# Reading a nanobody's interface with FliT, swap by swap

One glutamate gives this site its character. It sits on a helix of the target and takes hydrogen bonds from two neighboring residues in the first loop of a nanobody. Other acids lie nearby on the helices, and a strip of leucines and isoleucines runs beside them, so a binder here has to satisfy both charge and grease.

The target is FliT, a flagella biosynthesis regulatory protein from Erwiniaceae. Nothing below was measured: the structures and the affinity rankings alike are computed predictions. Residues are numbered sequentially along each chain as shown.

Target, FliT: MSHLPHVFETYQHLLSLSQNMLRLANDGEWDALIATEVDYVSAVEKMALVTQKHSLSDRTLQQIRPVLRHLIDNETEVKRLLQQRQDELSRLIAGSTTQRNVLHAYGNLSGQLLMPHDHN

Starting nanobody: QVQLVESGGGLVQAGGSLRLSCAASRSTFLIVRMGWYRQAPGKQRELVADITRRGSTNYADSVKGRFTIARDNAKNTAYLQMNSLKPEDTAVYYCNARTALLPDESLWGQGTQVTVSS

Modelled complex:
């Protein structure tokens, strides 16, 4: 009803951010990925407020369910790619304090968004 | 599919403490609320405590001051510290998580038994 266009706009924004995060991860654009993840978390929180404030019909939920499943799957793949990159860096440059500080920074930010725990 | 894995239940004497853990199998920002329900034999499942990503908490009156819920967003894990346990706290404790808009996702744990002996 009066809130339905806002709901769809928010879903489209989430999907756009999610797809961009996946592309950035595939392209190895890690700094841009971190910035996009901040925007993604903000958009998720906005969506939660919208759904908390207004009950959505079962029909509306069924229409957006594929989108939400895609969002979860994309998050999983982004985390896999980031972990793969962290493992690769650790092997190639083991012992470098500078590179460990970069990995730790990603781990701290990803702790709010993605798989956060650093290596041992 | 996101699954929830509970741990930390068991047998404890009245007045004792237990800490329950609930970890989501996939790390996702879409889990906006995590918590516990409990079900004693012959009773309906009731909310015990829950917590949002931002740390806002809600407790059943019967556990206020004795139980503390916390959440580690980095690990996608919630913790329930249960102090001053009473025999009436004996129940199966089920972890629950709510996503932003997928209430029909399978977001219940299998349950962990908590038994408080007198």
């Amino acid at each position: 009803m009066s809130h339905l266009p806002h709901v769809f706009e928010t879903y489209q924004h989430l999907l756009s951010l999610s797809q961009n995060m996946l592309r950035l991860a595939n392209d190895g654009e890690w700094d841009a990925l971190i910035a996009t993840e901040v925007d993604y978390v903000s958009a998720v929180e906005k969506m939660a407020l919208v759904t908390q404030k207004h009950s959505l019909s079962d029909r509306t939920l069924q229409q957006i369910r594929p989108v939400l499943r895609h969002l979860i799957d994309n998050e999983t793949e982004v985390k896999r790619l980031l972990q793969q990159r962290q493992d690769e860096l650790s092997r190639l440059i083991a012992g470098s304090t500078t590179q460990r500080n970069v990995l730790h920074a990603y781990g701290n930010l990803s702790g709010q968004l993605l798989m956060p725990h650093d290596h041992n | 599919q996101v699954q929830l894995v509970e741990s930390g239940g068991g047998l404890v004497q009245a007045g004792g403490s237990l800490r329950l853990s609930c970890a989501a199998s996939r790390s996702t920002f879409l889990i906006v609320r995590m918590g516990w329900y409990r079900q004693a034999p012959g009773k309906q499942r009731e909310l015990v405590a829950d917590i949002t990503r931002r740390g806002s908490t809600n407790y059943a009156d019967s556990v206020k001051g004795r139980f503390t819920i916390a959440r580690d967003n980095a690990k996608n894990t919630a913790y329930l510290q249960m102090n001053s346990l009473k025999p009436e706290d004996t129940a199966v404790y089920y972890c629950n998580a709510r996503t932003a808009l997928l209430p029909d996702e399978s977001l219940w744990g299998q349950g962990t038994q908590v038994t408080v002996s007198s």

The glutamate is the target's E75. In the starting model, the binder's CDR1 reaches it through T28 and F29, while R26 pairs with the target's D73. In CDR2, R54 pairs with the target's E45. In CDR3, A100, L101 and L102 lie over M47, I64 and L68 of the target. Each trial changes the baseline, meaning the best-ranked design so far, and a design that ranks better becomes the next baseline.

## Trial 1: L102K

L102 is in CDR3, where its side chain rests against the target's L68. The swap replaces a greasy side chain with a long, positively charged one.

L102K ranks worse, and the baseline stays. The model offers no reliable placement for K102, so its new contacts are unknown. A likely reason is that a charged group is a poor partner for a leucine.

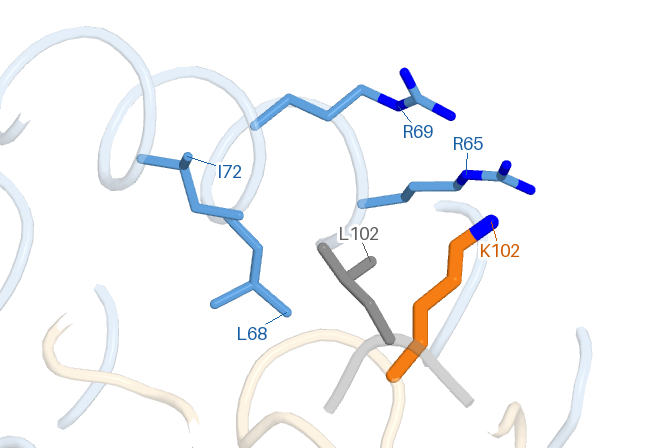
Close-up of L102K laid onto the earlier design's pose, with the old side chain gray, the new one orange and the target's R65, L68, R69 and I72 blue. Each close-up shows one of several predicted models, with close polar atoms joined by dashes; the text counts only contacts that most of the models share.

## Trial 2: T28H and R54Y

Two loops change together. In CDR1, T28 hydrogen-bonds to the target's E75. In CDR2, R54 lies against the target's E45 and forms a salt bridge with it.

The pair is disfavored by the calculation, so the baseline is kept. Neither new side chain is placed with confidence. Tyrosine cannot replace arginine's positive charge opposite E45, which may contribute, but the trial does not separate the two swaps.

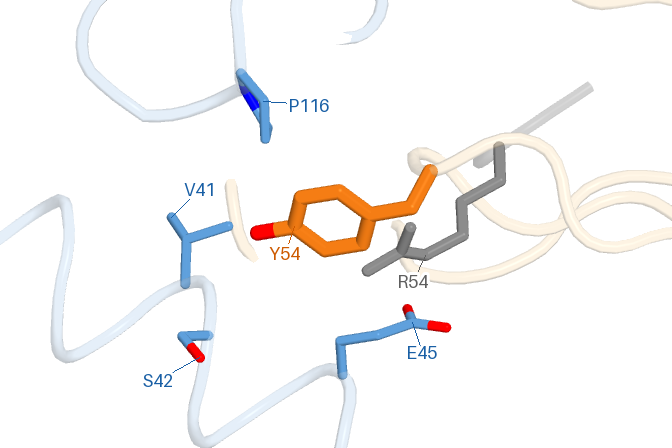
Close-up of R54Y with the target's V41, S42, E45 and P116.

## Trial 3: F29S

F29, in CDR1, touches the target's Y40, V41, E75 and L114, and its backbone hydrogen-bonds to E75. Serine is far smaller and polar.

Predicted affinity is essentially unchanged, and the baseline stays. S29 keeps the backbone bond to E75 and adds another hydrogen bond to the same residue, but the contacts with Y40, V41 and L114 go. Elsewhere, the binder's L101 gains a backbone hydrogen bond to the target's Y11 and a contact with L71. These gains may offset the lost aromatic surface.

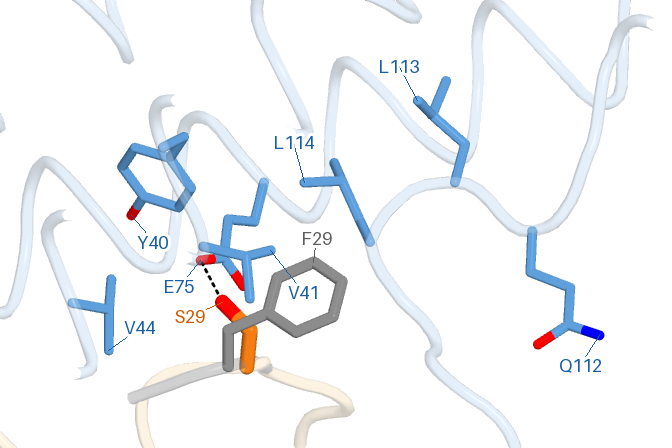
Close-up of F29S with the target's Y40, V41, V44, E75, Q112, L113 and L114.

## Trial 4: L30E and L102N

L30, in CDR1, nestles among the target's V44, L71 and I72. L102, in CDR3, again sits on L68. Both leucines become polar, and one becomes acidic.

This combination ranks worse and is not carried forward. Neither E30 nor N102 has a trustworthy modelled position. Polar groups probably suit these nonpolar surroundings badly, though the share of each swap is unknown.

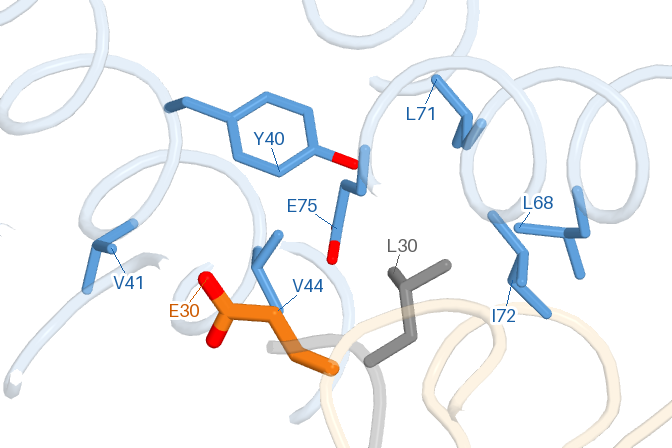
Close-up of L30E laid onto the earlier design's pose, with the target's Y40, V41, V44, L68, L71, I72 and E75.

## Trial 5: S27T and L101Q

S27, in CDR1, contacts the target's K79 and hydrogen-bonds to it. L101, in CDR3, is more deeply engaged, touching Y11, M47, I64 and L68 of the target.

Predicted affinity falls, leaving the baseline as it was. The model settles on no dependable position for either T27 or Q101. The likelier liability is glutamine's polar end among nonpolar side chains, but the two swaps came together.

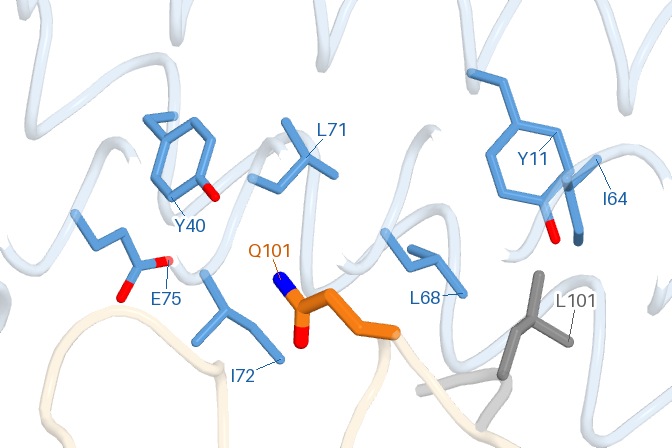
Close-up of L101Q laid onto the earlier design's pose, with the target's Y11, Y40, I64, L68, L71, I72 and E75.

## Trial 6: T28D

T28 hydrogen-bonds to the target's E75. Aspartate is similar in size to threonine but carries a negative charge.

On its own, T28D is computed to be unfavorable, and the baseline holds. D28 has no confidently predicted contacts. Repulsion between its charge and that of E75 is the plausible cause.

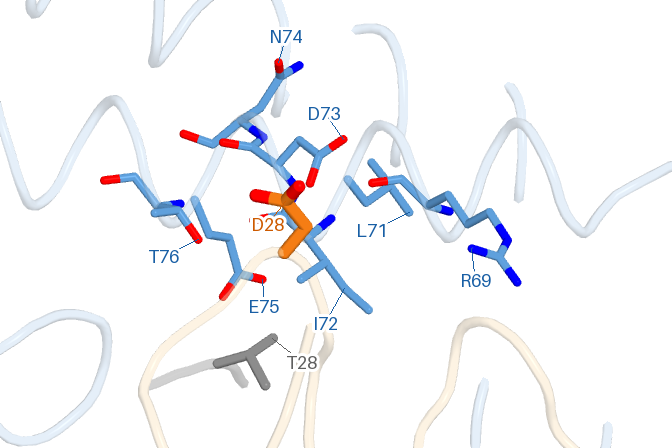
Close-up of T28D laid onto the earlier design's pose, with the target's R69, L71, I72, D73, N74, E75 and T76.

## Trial 7: F29K

Position 29 changes again, from the baseline's phenylalanine to lysine. F29 touches the target's Y40, V41, E75 and L114, with a backbone hydrogen bond to E75.

F29K ranks better and becomes the new baseline. K29 still lies along Y40 and V41 and keeps the backbone bond, while its side chain forms a salt bridge with the target's E37. A positive charge near two target acids, E37 and E75, probably helps.

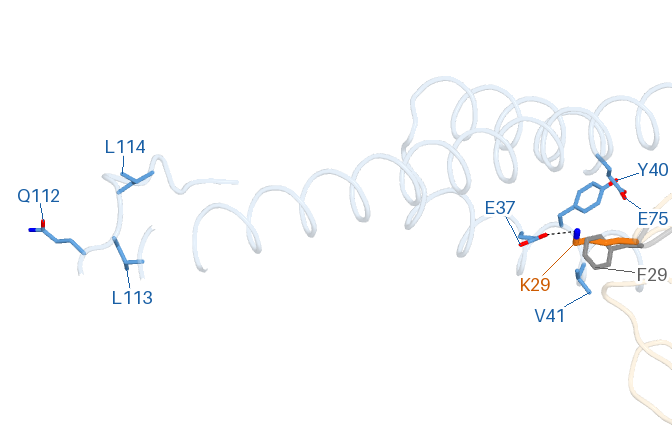
Close-up of F29K with the target's E37, Y40, V41, E75, Q112, L113 and L114.

## Trial 8: R26Y, L30D and R54L

Three swaps go into the K29 baseline. R26 touches the target's I72, pairs with D73 and hydrogen-bonds to T76. L30 sits among V44, L68, L71 and I72. R54 holds its salt bridge with E45.

The triple change ranks far worse, so none of it is retained. None of the three new residues is confidently placed. Removing two positive charges that face target acids, and adding an acid among nonpolar residues, could account for the large drop, but the individual costs cannot be read out.

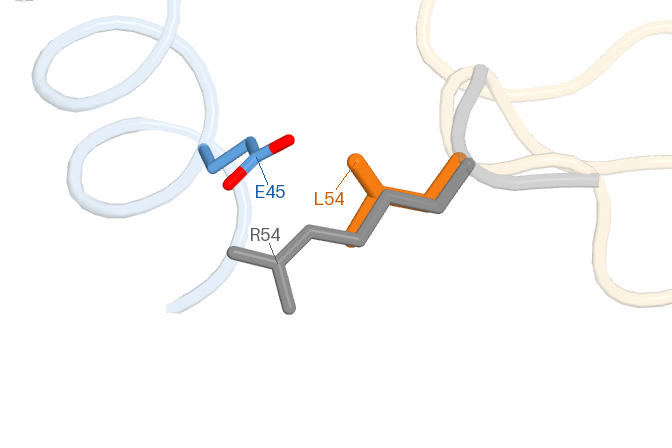
Close-up of R54L laid onto the earlier design's pose, with the target's E45.

## Trial 9: S27Q and T99F

In the current baseline, S27 rests against the target's K79, while T99, in CDR3, has no steady contact with the target. One swap lengthens a polar side chain; the other introduces an aromatic ring.

Together they are favored by the calculation, and both carry forward. Q27 hydrogen-bonds to K79, and F99 reaches the target's L68 and I72, although the binder's A100 loses its contact with M47. The added nonpolar contact from F99 is a reasonable explanation, but the gain belongs to the pair.

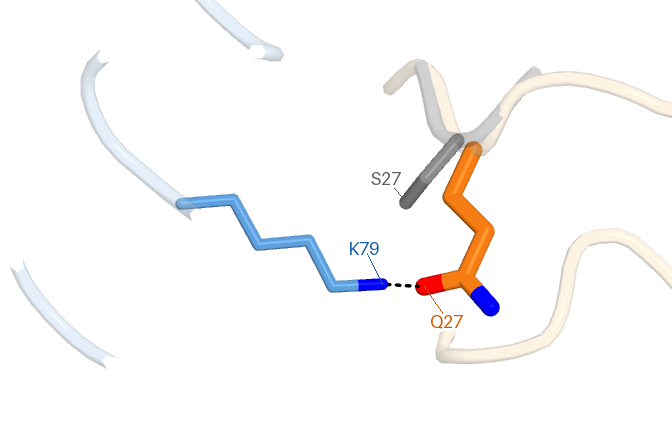
Close-up of S27Q with the target's K79.

## Trial 10: V32D and L102F

V32, in CDR1, sits against the target's A48. L102 now touches I64, R65 and L68.

The pair ranks worse, and the baseline remains. F102 keeps those three contacts and adds L61, but D32 has only a slight contact with Q52. The binder's L101 also shifts, gaining L14 and losing I64, L68 and L71. That lost nonpolar contact may outweigh the gain at F102, and the data do not say which swap causes it.

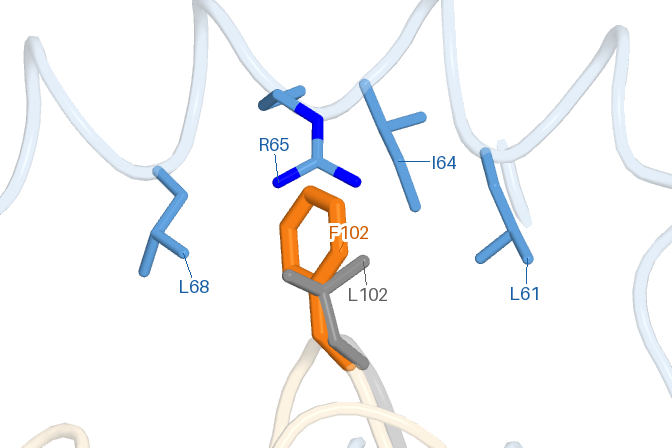
Close-up of L102F with the target's L61, I64, R65 and L68.

## Trial 11: K29R

In this baseline's model, K29 touches the target's Y40 and V41 and keeps its backbone hydrogen bond to E75, but the salt bridge with E37 is no longer seen. Arginine preserves the positive charge.

The outcome is a near tie, and K29 stays. R29 does form a salt bridge with E37 and keeps the other contacts, while the binder's L102 loses R65. Equal charge probably explains the similar ranking.

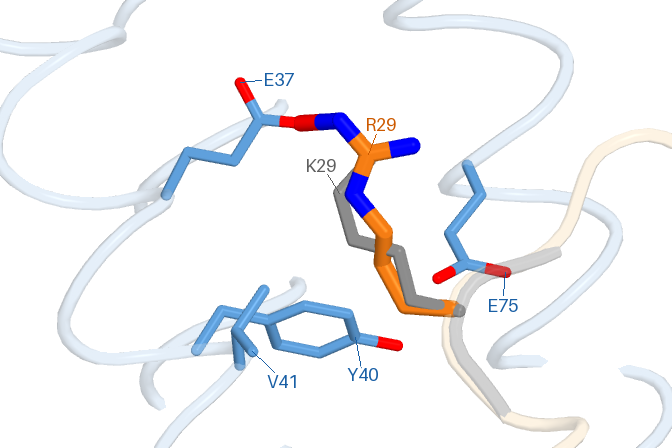
Close-up of K29R with the target's E37, Y40, V41 and E75.

## Trial 12: L30Y and F99Y

L30 contacts the target's V44, L68 and L71, and F99 lies on L68 and I72. Both positions become tyrosine.

Predicted affinity falls sharply, and the baseline is untouched. Neither tyrosine has a dependable modelled position. Each swap brings a polar hydroxyl to a nonpolar surface, which may be part of the problem, but the trial cannot assign the loss to one residue.

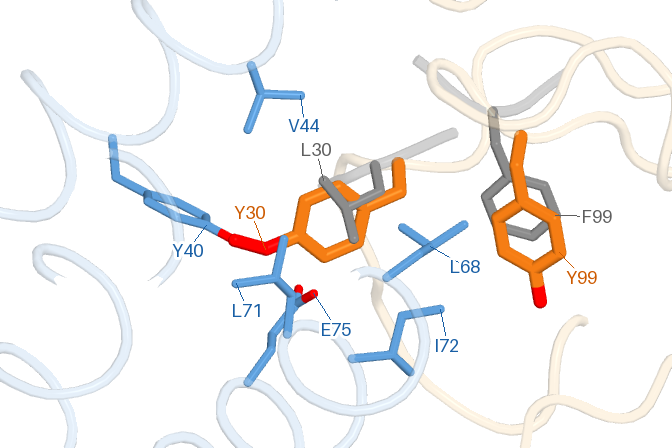
Close-up of L30Y and F99Y with the target's Y40, V44, L68, L71, I72 and E75.

## Trial 13: K29M and P103S

K29 has its contacts with the target's Y40 and V41 and its backbone bond to E75. P103, in CDR3, rests against T51.

This pair ranks far worse and is dropped. Yet M29 touches E37, Y40 and E75 and keeps the backbone bond, while the side chain of S103 gains a hydrogen bond to the backbone of T51. The contacts alone do not explain so large a loss. Methionine's lack of charge near E37 and E75 may matter.

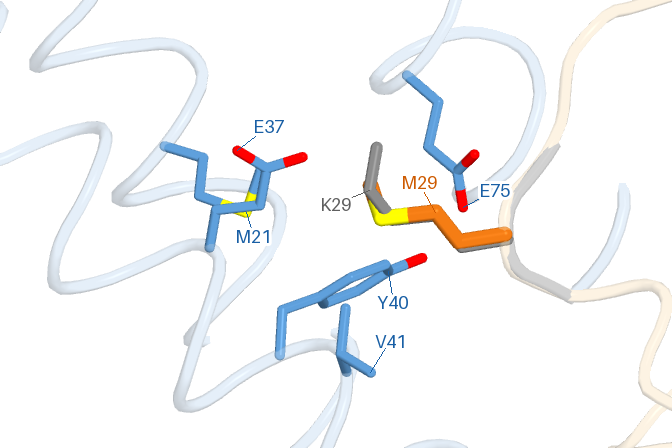
Close-up of K29M with the target's M21, E37, Y40, V41 and E75.

## Trial 14: L101T, L102W and E105R

All three swaps are in CDR3. L101 touches Y11, M47, I64, V67, L68 and L71 of the target and makes a backbone hydrogen bond to Y11. L102 covers I64, R65 and L68, and E105 forms a salt bridge with R65.

The triple is strongly disfavored by the calculation, and the baseline stands. No new side chain is reliably placed. E105R puts a positive charge where the target already has one, a plausible contributor alongside the loss of L101's greasy side chain.

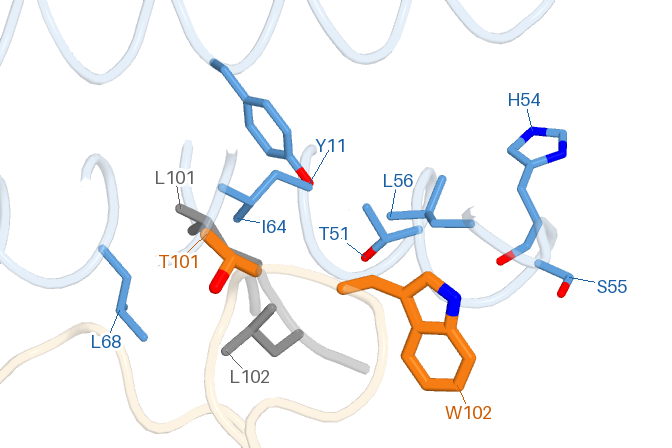
Close-up of L101T and L102W laid onto the earlier design's pose, with the target's Y11, T51, H54, S55, L56, I64 and L68.

## Trial 15: R33V, P103N and S106G

R33, in CDR1, and S106, in CDR3, have no steady contact with the target. P103 sits against T51.

The set ranks better and becomes the new baseline. V33 and G106 still make no steady contact. The side chain of N103 hydrogen-bonds to the backbone of T51 and H54 and also touches L56. Nearby, D104 takes over the salt bridge with R65 from E105, A100 regains M47, T28 gains I72, and L102 loses L68. The new polar contacts of N103 may help, but the three swaps share the credit.

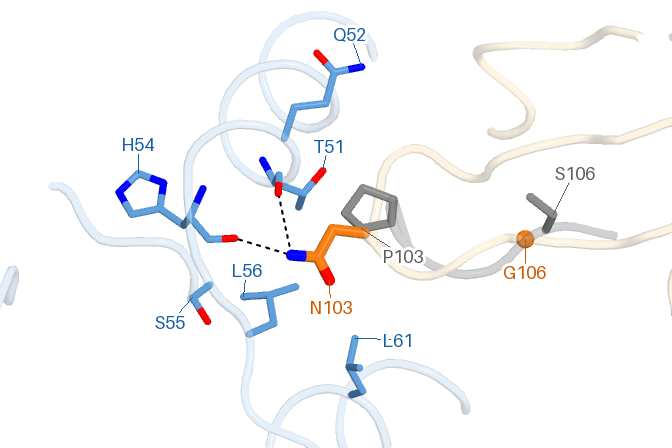
Close-up of P103N and S106G with the target's T51, Q52, H54, S55, L56 and L61.

## Trial 16: K29D

K29 still touches the target's Y40 and V41, with its backbone bonded to E75. Aspartate reverses the charge.

K29D is computed to be highly unfavorable, and lysine is retained. D29 keeps the backbone bond but sits close to two like charges, E37 and E75. The binder's L30 gains a contact with E75, and T28 loses I72. Charge repulsion is the likely reason.

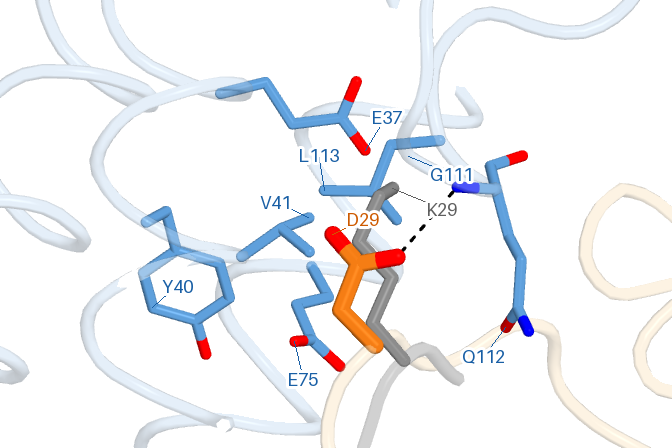
Close-up of K29D with the target's E37, Y40, V41, E75, G111, Q112 and L113.

## Trial 17: R26N and R54K

R26 touches the target's I72, pairs with D73 and hydrogen-bonds to T76. R54 pairs with E45.

The double swap leaves the ranking about level, so the baseline does not change. N26 keeps only the bond to T76, while K54 preserves both the contact and the salt bridge with E45. The binder's T28 also loses I72. Keeping the positive charge at position 54 may help the design hold its rank.

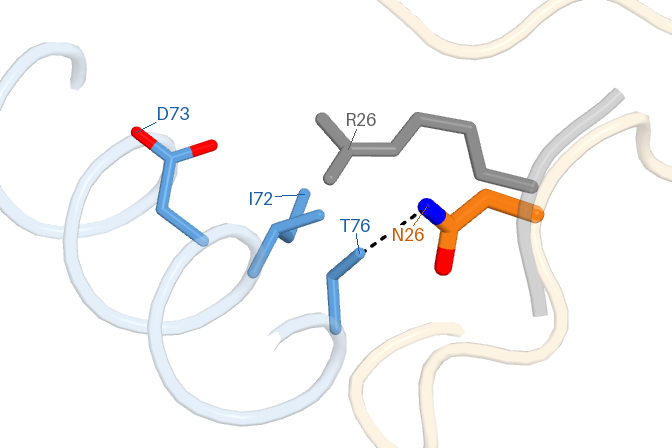
Close-up of R26N with the target's I72, D73 and T76.

## The final design

The best design overall is the baseline set in trial 15. It carries S27Q, F29K, T99F, R33V, P103N and S106G, and it ranks far better than the start. Its modelled interface is only moderately confident.

Final nanobody: QVQLVESGGGLVQAGGSLRLSCAASRQTKLIVVMGWYRQAPGKQRELVADITRRGSTNYADSVKGRFTIARDNAKNTAYLQMNSLKPEDTAVYYCNARFALLNDEGLWGQGTQVTVSS

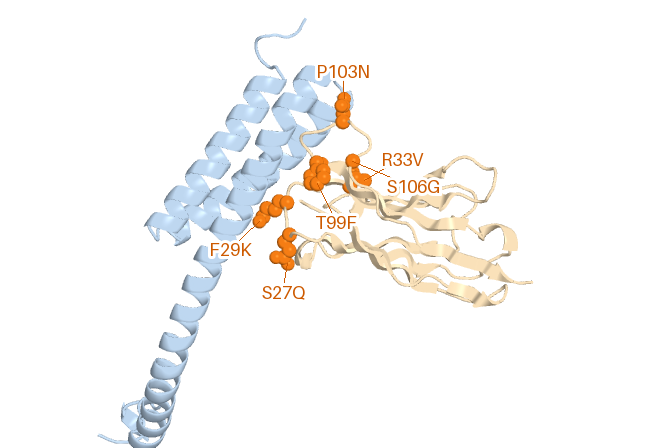
The whole final complex, with the target pale blue, the binder pale orange and the side chains that differ from the start shown as orange spheres.

## What this target wants from a binder

The predictions favor a positive charge at position 29, near E37 and E75. Lysine beats phenylalanine there, arginine matches lysine, and aspartate is strongly penalized. Position 54 likewise appears to want a basic residue opposite E45: lysine appears in a trial that holds level, while tyrosine and leucine appear only in combinations that lose. Position 26 looks more forgiving, since asparagine gives up the D73 salt bridge in that same level trial.

Leucines at 30, 101 and 102 cover the nonpolar strip around V44, I64, L68 and L71. Every replacement tried at these positions ranks worse, although only L102K was tried alone. Phenylalanine at 99 adds to this surface, and glutamine at 27 reaches K79, but their gain is shared. Asparagine at 103 arrives in a winning set, so its own value is also unproven.

The clearest thing to avoid is an acid in CDR1. T28D and K29D each lose alone, and acids at 30 and 32 appear only in losing combinations. The predictions also advise against polar or charged side chains on the leucine strip. A new contact is not enough by itself: M29 with S103, and F102 with D32, gain contacts and still rank worse.